# Nanobody variants against the molybdopterin synthase sulfur carrier subunit

The target is the molybdopterin synthase sulfur carrier subunit from the TACK group.

Target sequence: MPKLAKVKVVFPSVIANVTAGEREIEVSASTLREVIDRLVAKYGDAIRDRIFDSSGNLRKLLNFYVNGKNVSFLKQLETQLKDGDKILILPTVSGG

Starting nanobody, numbered sequentially along the chain: EVQLVESGGGLVQAGGSLRLSCAASGFISNVIGDGWYRQAPGKQRVVVASIYRGGRTYYANSVKGRFTISRDNAKNTVYLQMNSLKPEDTAVYYCARDFQEGTMLDMSWGQGTQVTVSS

The predicted pose of the binder on its target:
Amino acid sequence: MPKLAKVKVVFPSVIANVTAGEREIEVSASTLREVIDRLVAKYGDAIRDRIFDSSGNLRKLLNFYVNGKNVSFLKQLETQLKDGDKILILPTVSGG
Amino acid sequence: EVQLVESGGGLVQAGGSLRLSCAASGFISNVIGDGWYRQAPGKQRVVVASIYRGGRTYYANSVKGRFTISRDNAKNTVYLQMNSLKPEDTAVYYCARDFQEGTMLDMSWGQGTQVTVSS
């Protein structure tokens, strides 16, 4: 049987209006892509539009962290997950 | 509880076609999507295709234009039409159903069906 990880996803306040105010949810998945696909399936196009640009790439305005590491330093959407992993979605914050 | 049973796998020569079926039985409320995944020997399981409530689909780049996912709600069955098969498509194919139970987004998985594409 395929192995799934039970992970927590923590939403930033900037997308609370598309998650019906939920700040976190539990998801069974093996990769970050699977987690995001579950979120898009649950919350619909509204959350998709916050997460993906029109080309289907992750928006530059959001960062995804797995246990504190930005996925840009991992395998992006194909980043493997383990039981108990915490996925944090944060808006990009810059000095300019 | 839902039970997913895959069928349609087998041995086929490169360039051939197979049609996988995933019959769901039992009951889960709040079903939000279905998908096909595959796992080649020694590799990670990866998504091949998904079909969501509302009909939106997703395909992995490696199968776009060759594979088609579809759903027959009356038969509670999801299909994967696999055309122009290549040896790199060799894998165990799993169907999965997405659902929500309370605050948990979870999946039910089938036991898998072997697809082997010979050169």

Every binding outcome is a prediction from a modeled interface, so neither structures nor results are measured.

## CDR3 and its neighboring loops

Design 1 makes the binder mutations R56I, L105W and M107E. Arg56 in CDR2 grazes target Val40 and Asp45, and Met107 in CDR3 rests on target Arg38. Leu105 nestles among target Ile25, Val27, Arg38, Leu39 and Lys42, while its backbone hydrogen-bonds to that of target Glu26 and Ser28. The predicted hold on the target is far looser, leaving the start as the running best. No reliable pose emerges. Tryptophan may overfill the leucine's pocket, but the three mutations cannot be separated.

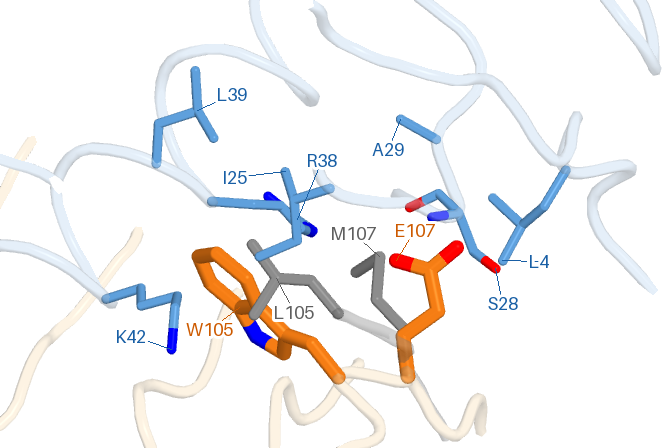
L105W and M107E are overlaid on the starting pose near target Ile25, Arg38 and Leu39, with old side chains gray, new ones orange and target residues blue. Here and below, any dashes link polar atoms that lie close in one sampled model; the description keeps to bonds found in a majority of the models.

Design 2 pairs Q100W with L105R. Binder Gln100 lies against target Lys42 and hydrogen-bonds to it, beside the pocket that holds Leu105. With these mutations, the binder is predicted to bind far less avidly. Its placement is uncertain, possibly because arginine brings a charge among nonpolar side chains, though the bulky tryptophan could also contribute.

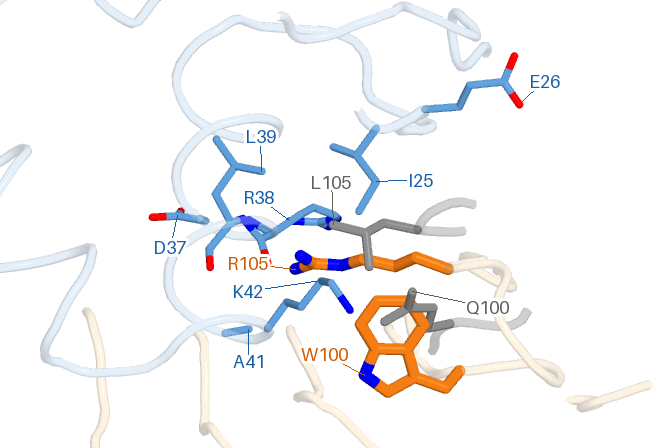
L105R and Q100W are overlaid on the starting pose beside target Ile25, Arg38, Leu39 and Lys42.

Design 3 carries I32L and T103N. Ile32 in CDR1 sits on Ala41 and Lys42 of the target helix, while Thr103 in CDR3 only brushes Ile25 and Glu26 of the target strand. Binding is expected to increase greatly, and this becomes the running best. Leu32 keeps the same partners, and Asn103 makes a backbone hydrogen bond with target Glu26. Binder Tyr52 also gains packing on target Val40 and a hydrogen bond to target Arg48. Better strand pairing or a better seat on the helix could be responsible.

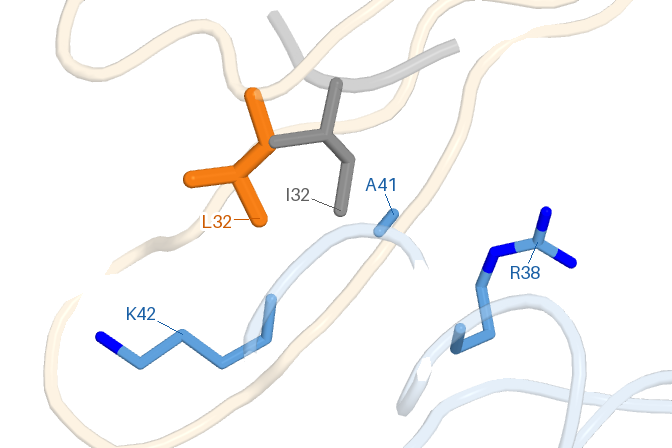
I32L is shown with target Arg38, Ala41 and Lys42.

## The pocket between strand and helix

Design 4 introduces L32F and L105M, replacing the binder leucines on target Ala41 and Lys42 and in the pocket. The predicted consequence for complex formation is a large loss. The model cannot settle on a binding geometry. Both replacements are hydrophobic, which suggests that shape matters at one or both sites.

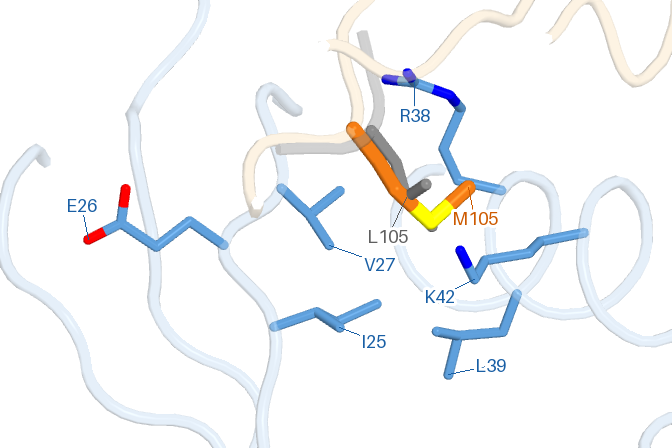
L105M is shown among target Ile25, Val27, Arg38, Leu39 and Lys42.

Design 5 makes L105P alone, at the residue whose backbone pairs with target Glu26 and Ser28. Computed affinity turns out far lower, with no trustworthy pose. Proline lacks a backbone amide hydrogen and has a short reach, so it probably compromises both strand pairing and pocket filling.

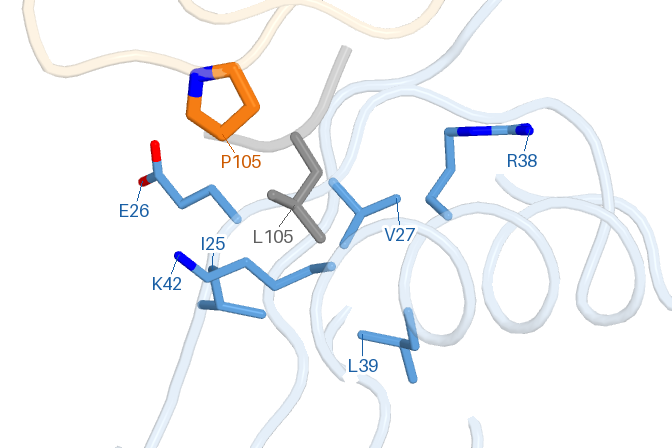
L105P is laid onto the earlier pose near target Ile25, Glu26, Val27 and Leu39.

Design 6 tries L105E, where the leucine touches the target's nonpolar Ile25, Val27 and Leu39. In silico, affinity declines sharply relative to the running best, and the complex is poorly defined. Burying a carboxylate likely costs more than the nearby target Arg38 and Lys42 can repay.

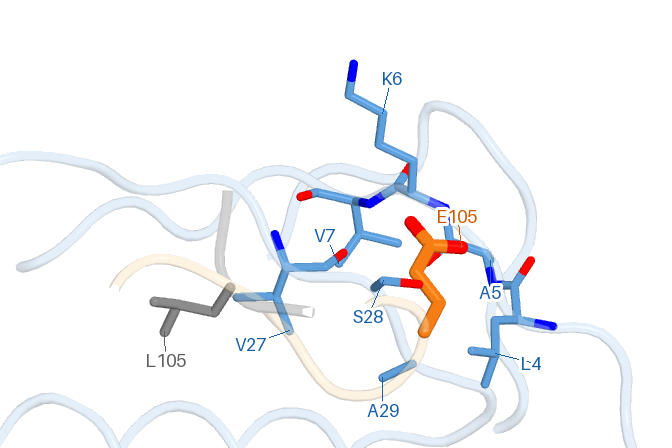
L105E is laid onto the earlier pose with target Leu4, Lys6, Val27 and Ser28.

## Around the target's Lys42

Design 7 combines Q100E and N103K. Binder Gln100 hydrogen-bonds to target Lys42, and binder Asn103 pairs through its backbone with target Glu26. The modeled effect is a looser hold. Glu100 forms a salt bridge with target Lys42 and Lys103 retains the backbone bond, so the contacts do not explain the decline. In general, an exposed salt bridge need not outperform a neutral hydrogen bond.

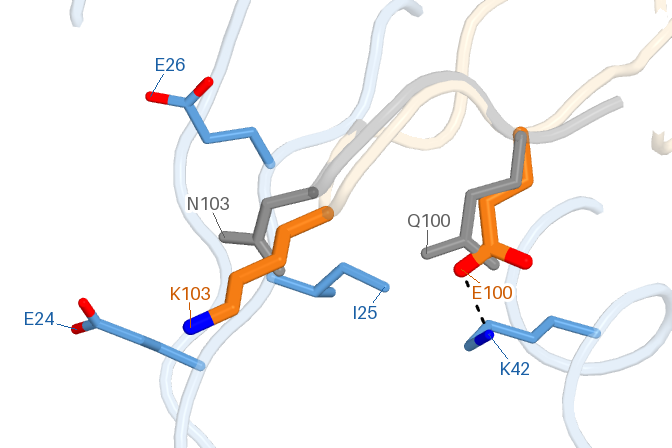
Q100E and N103K are shown with target Glu24, Ile25, Glu26 and Lys42.

Design 8 carries L32V and R56H. Binder Leu32 leans on target Ala41 and Lys42, whereas Arg56 scarcely reaches target Asp45. With this pair, the binder is expected to bind much less avidly, and it finds no dependable placement. Valine may be too short to reach the helix well, although an effect of the histidine cannot be excluded.

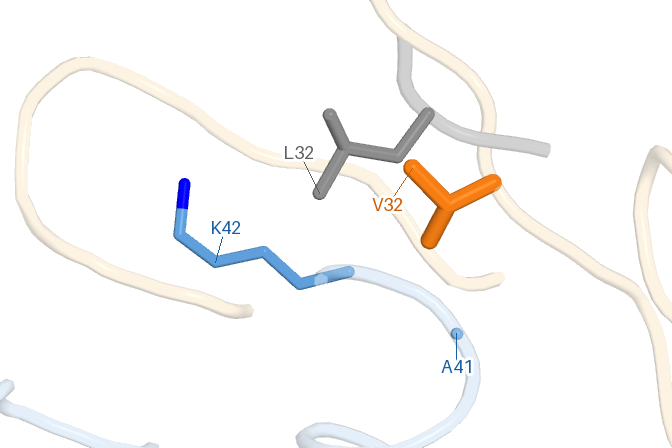
L32V is shown next to target Ala41 and Lys42.

Design 9 makes L105W by itself, in the pocket that target Arg38 and Lys42 border. Binding is expected to fall far below that of the running best. There is no credible pose to inspect, but this mutation alone is enough for the drop. The pocket seems too small for a double ring, however hydrophobic.

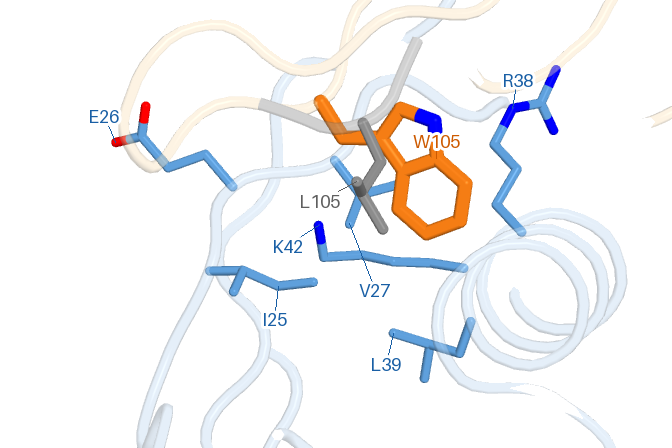
L105W is shown among target Ile25, Val27, Arg38, Leu39 and Lys42.

## CDR3 along the target's Glu26 and Arg38

Design 10 brings together N103S, M104V and M107I. Asn103 bonds to the backbone of target Glu26, Met104 lies across target Lys6 and Glu26, and Met107 contacts target Arg38. For complex formation the prediction is a gain, and all three mutations enter the running best. Ser103 keeps the backbone bond, Val104 touches target Glu26 but not Lys6, and Ile107 stays on target Arg38. No added contact accounts for the gain. The β-branched valine and isoleucine may favor the extended backbone needed for strand pairing.

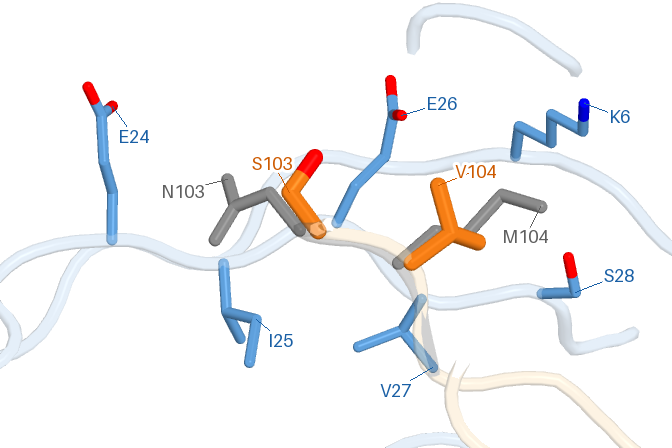
M104V and N103S are shown along target Lys6, Ile25, Glu26 and Ser28.

Design 11 makes I107D, at the binder isoleucine resting on target Arg38. Predicted affinity comes out much lower, and the binder cannot be placed with confidence. An acid beside arginine might look attractive, but this position probably needs nonpolar packing against the arginine's side chain. That fits the tolerance of methionine and isoleucine, as well as the result with glutamate in design 1.

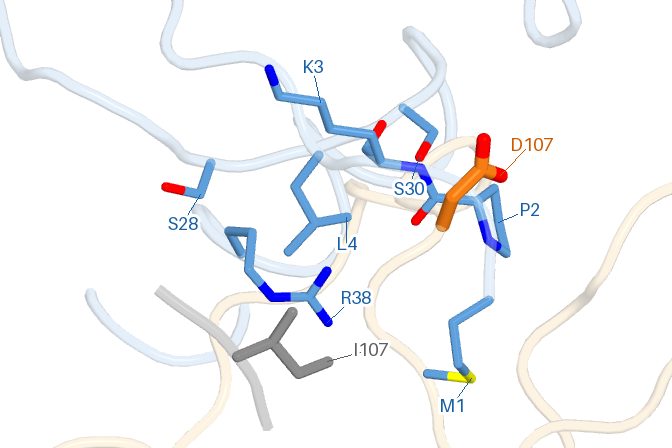
I107D is overlaid on the earlier pose near target Pro2, Leu4, Ser28 and Arg38.

Design 12 pairs D98L with Q100D. Binder Asp98 forms a salt bridge with target Arg38 and touches target Ala41, while Gln100 hydrogen-bonds to target Lys42. In silico, affinity is about on par with the running best, which is retained. Leu98 packs against target Arg38, Asp100 forms a salt bridge with target Lys42, and the pose shifts. Binder Tyr37 and Val47 gain contacts with target Glu34, as does Tyr52 with target Asp37. Binder Gln44, Arg45 and Val47 lose their contacts with target Glu78, Glu34 and Asp37, respectively. These exchanges plausibly cancel out.

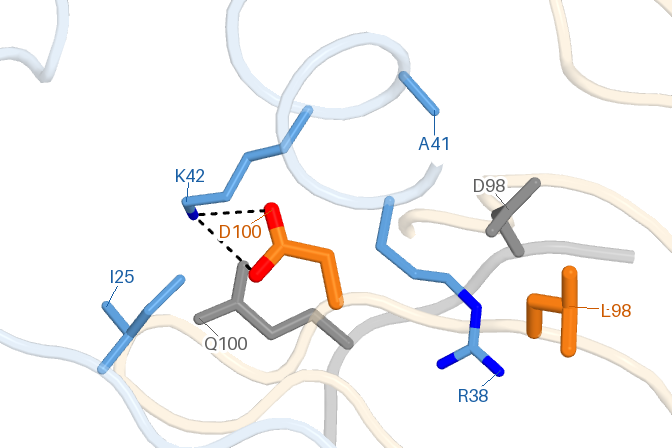
D98L and Q100D are shown with target Ile25, Arg38, Ala41 and Lys42.

## CDR2 and CDR3 across the helices and strand

Design 13 carries R56K, Y58W and L105D. In the running best, Arg56 forms a salt bridge with target Asp45, Tyr58 lies against target Arg48 and hydrogen-bonds to it, and Leu105 fills the pocket. The predicted hold is far looser, with no well-defined complex. A buried aspartate is the likeliest cause, given the result for L105E, but the CDR2 mutations are not tested separately.

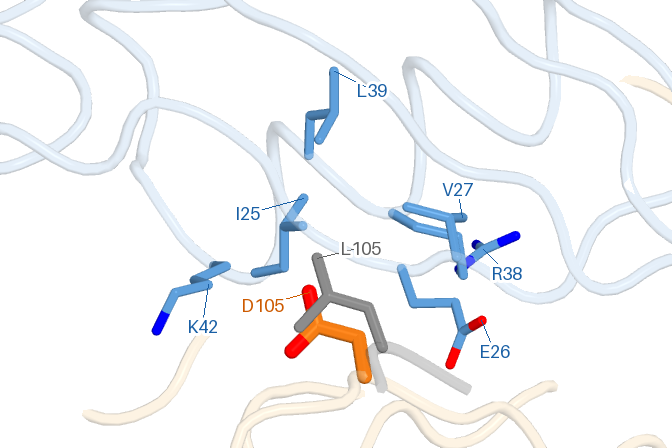
L105D is laid onto the earlier pose among target Ile25, Val27, Arg38 and Leu39.

Design 14 makes L105R alone, replacing the leucine between the target's strand and helix. With this mutation, the binder is predicted to bind far less avidly, and its orientation is unresolved. Arginine is probably too long and polar for the pocket, and target Arg38 and Lys42 may repel it.

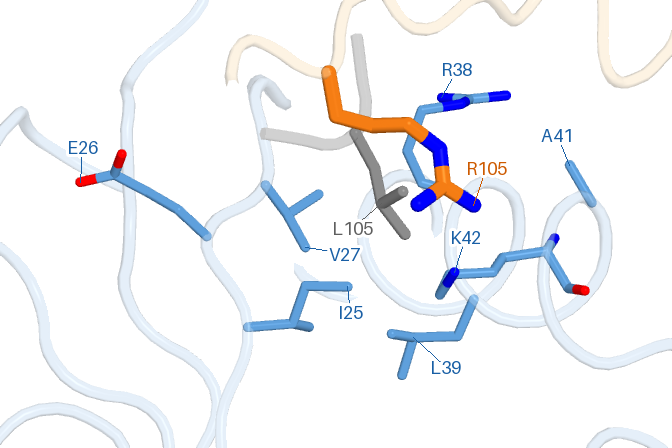
L105R is laid onto the earlier pose among target Ile25, Val27, Arg38 and Lys42.

Design 15 makes Y58Q, at the CDR2 tyrosine that both touches and hydrogen-bonds to target Arg48. Binding is expected to increase, making this the running best. Gln58 keeps the hydrogen bond without the ring's packing. Elsewhere, binder Gln44 gains hydrogen bonds to target Thr31 and Arg33, Ile107 reaches target Leu4, and Val47 leaves target Asp37. The slimmer, more flexible side chain may let the whole nanobody settle more favorably.

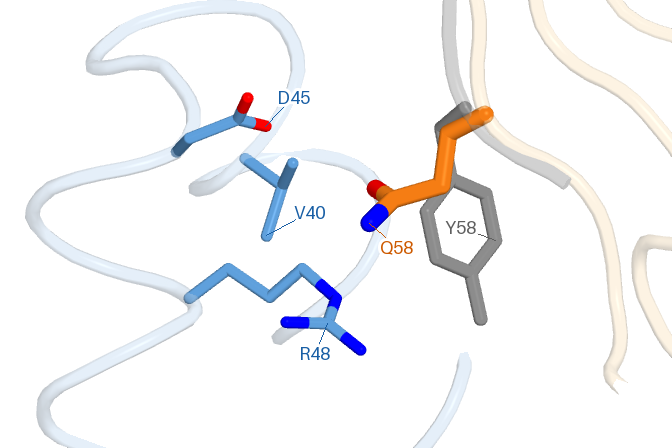
Y58Q is shown with target Val40, Asp45 and Arg48.

Design 16 combines V104T and D106F, which flank binder Leu105 and rest on target Glu26 and Ser28, respectively. Computed affinity turns out lower. Thr104 adds a hydrogen bond to target Glu26, and Phe106 still touches target Ser28. However, binder Tyr37 and Gln44 lose hydrogen bonds to target Asp37 and Thr31, and Ile107 parts from target Leu4. These distant losses appear to outweigh the local gain.

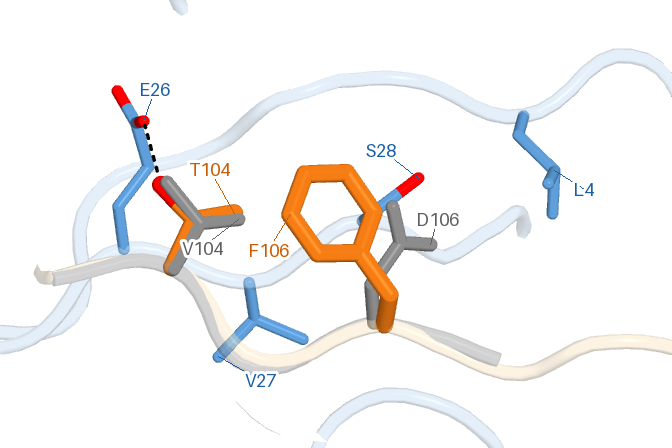
V104T and D106F are shown with target Leu4, Glu26, Val27 and Ser28.

Design 17 carries Y52F, D98F and Q100R. Binder Tyr52 and Asp98 touch target Ala41, Asp98 also pairs with target Arg38, and Gln100 hydrogen-bonds to target Lys42. In silico, affinity declines steeply, and the running best stands. No convincing pose is available. Removing an acid and adding an arginine opposite two basic residues may be unfavorable, and Phe98 could crowd the helix.

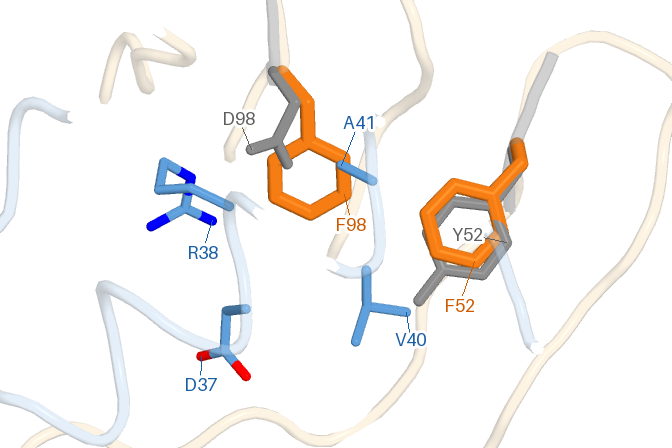
Y52F and D98F are overlaid on the earlier pose near target Asp37, Arg38, Val40 and Ala41.

## The whole interface

Design 15 is the best overall and is predicted to bind far better than the start, from which it differs by I32L, Y58Q, T103S, M104V and M107I.

Its sequence is: EVQLVESGGGLVQAGGSLRLSCAASGFISNVLGDGWYRQAPGKQRVVVASIYRGGRTQYANSVKGRFTISRDNAKNTVYLQMNSLKPEDTAVYYCARDFQEGSVLDISWGQGTQVTVSS

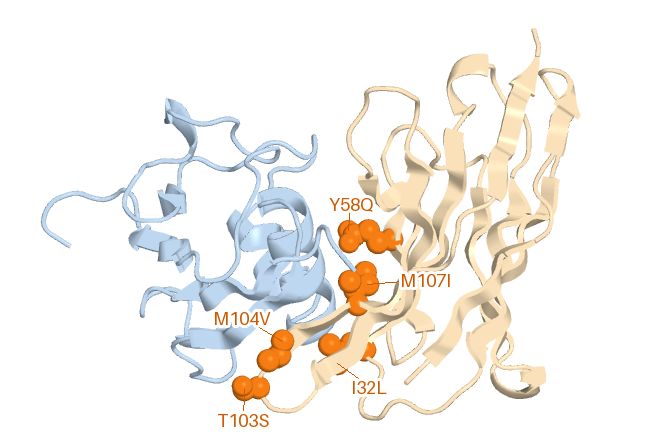
The final complex is shown with the target pale blue, the binder pale orange and side chains that differ from the start as orange spheres.

The predictions favor a binder that pairs its CDR3 backbone with target Glu26 and Ser28 and places Leu105 in the pocket between strand and helix. Around that anchor, they favor Ser103, Val104 and Ile107 as a set, with position 107 nonpolar against target Leu4 and Arg38.

Along the target helices, the preferred binder has Leu32 on target Ala41 and Lys42, Tyr52 on target Ala41, and glutamines at 100 and 58 hydrogen-bonding to target Lys42 and Arg48. Binder Asp98 complements target Arg38, although leucine does about as well when accompanied by Asp100. The binder's framework adds polar contacts through Tyr37, Gln44 and Arg45.

The predictions argue most clearly against charge, proline or tryptophan at binder position 105 and aspartate at 107. Phenylalanine or valine at 32 and tryptophan or arginine at 100 are also suspect, though seen only alongside other mutations. An added salt bridge or hydrogen bond does not by itself ensure better predicted binding.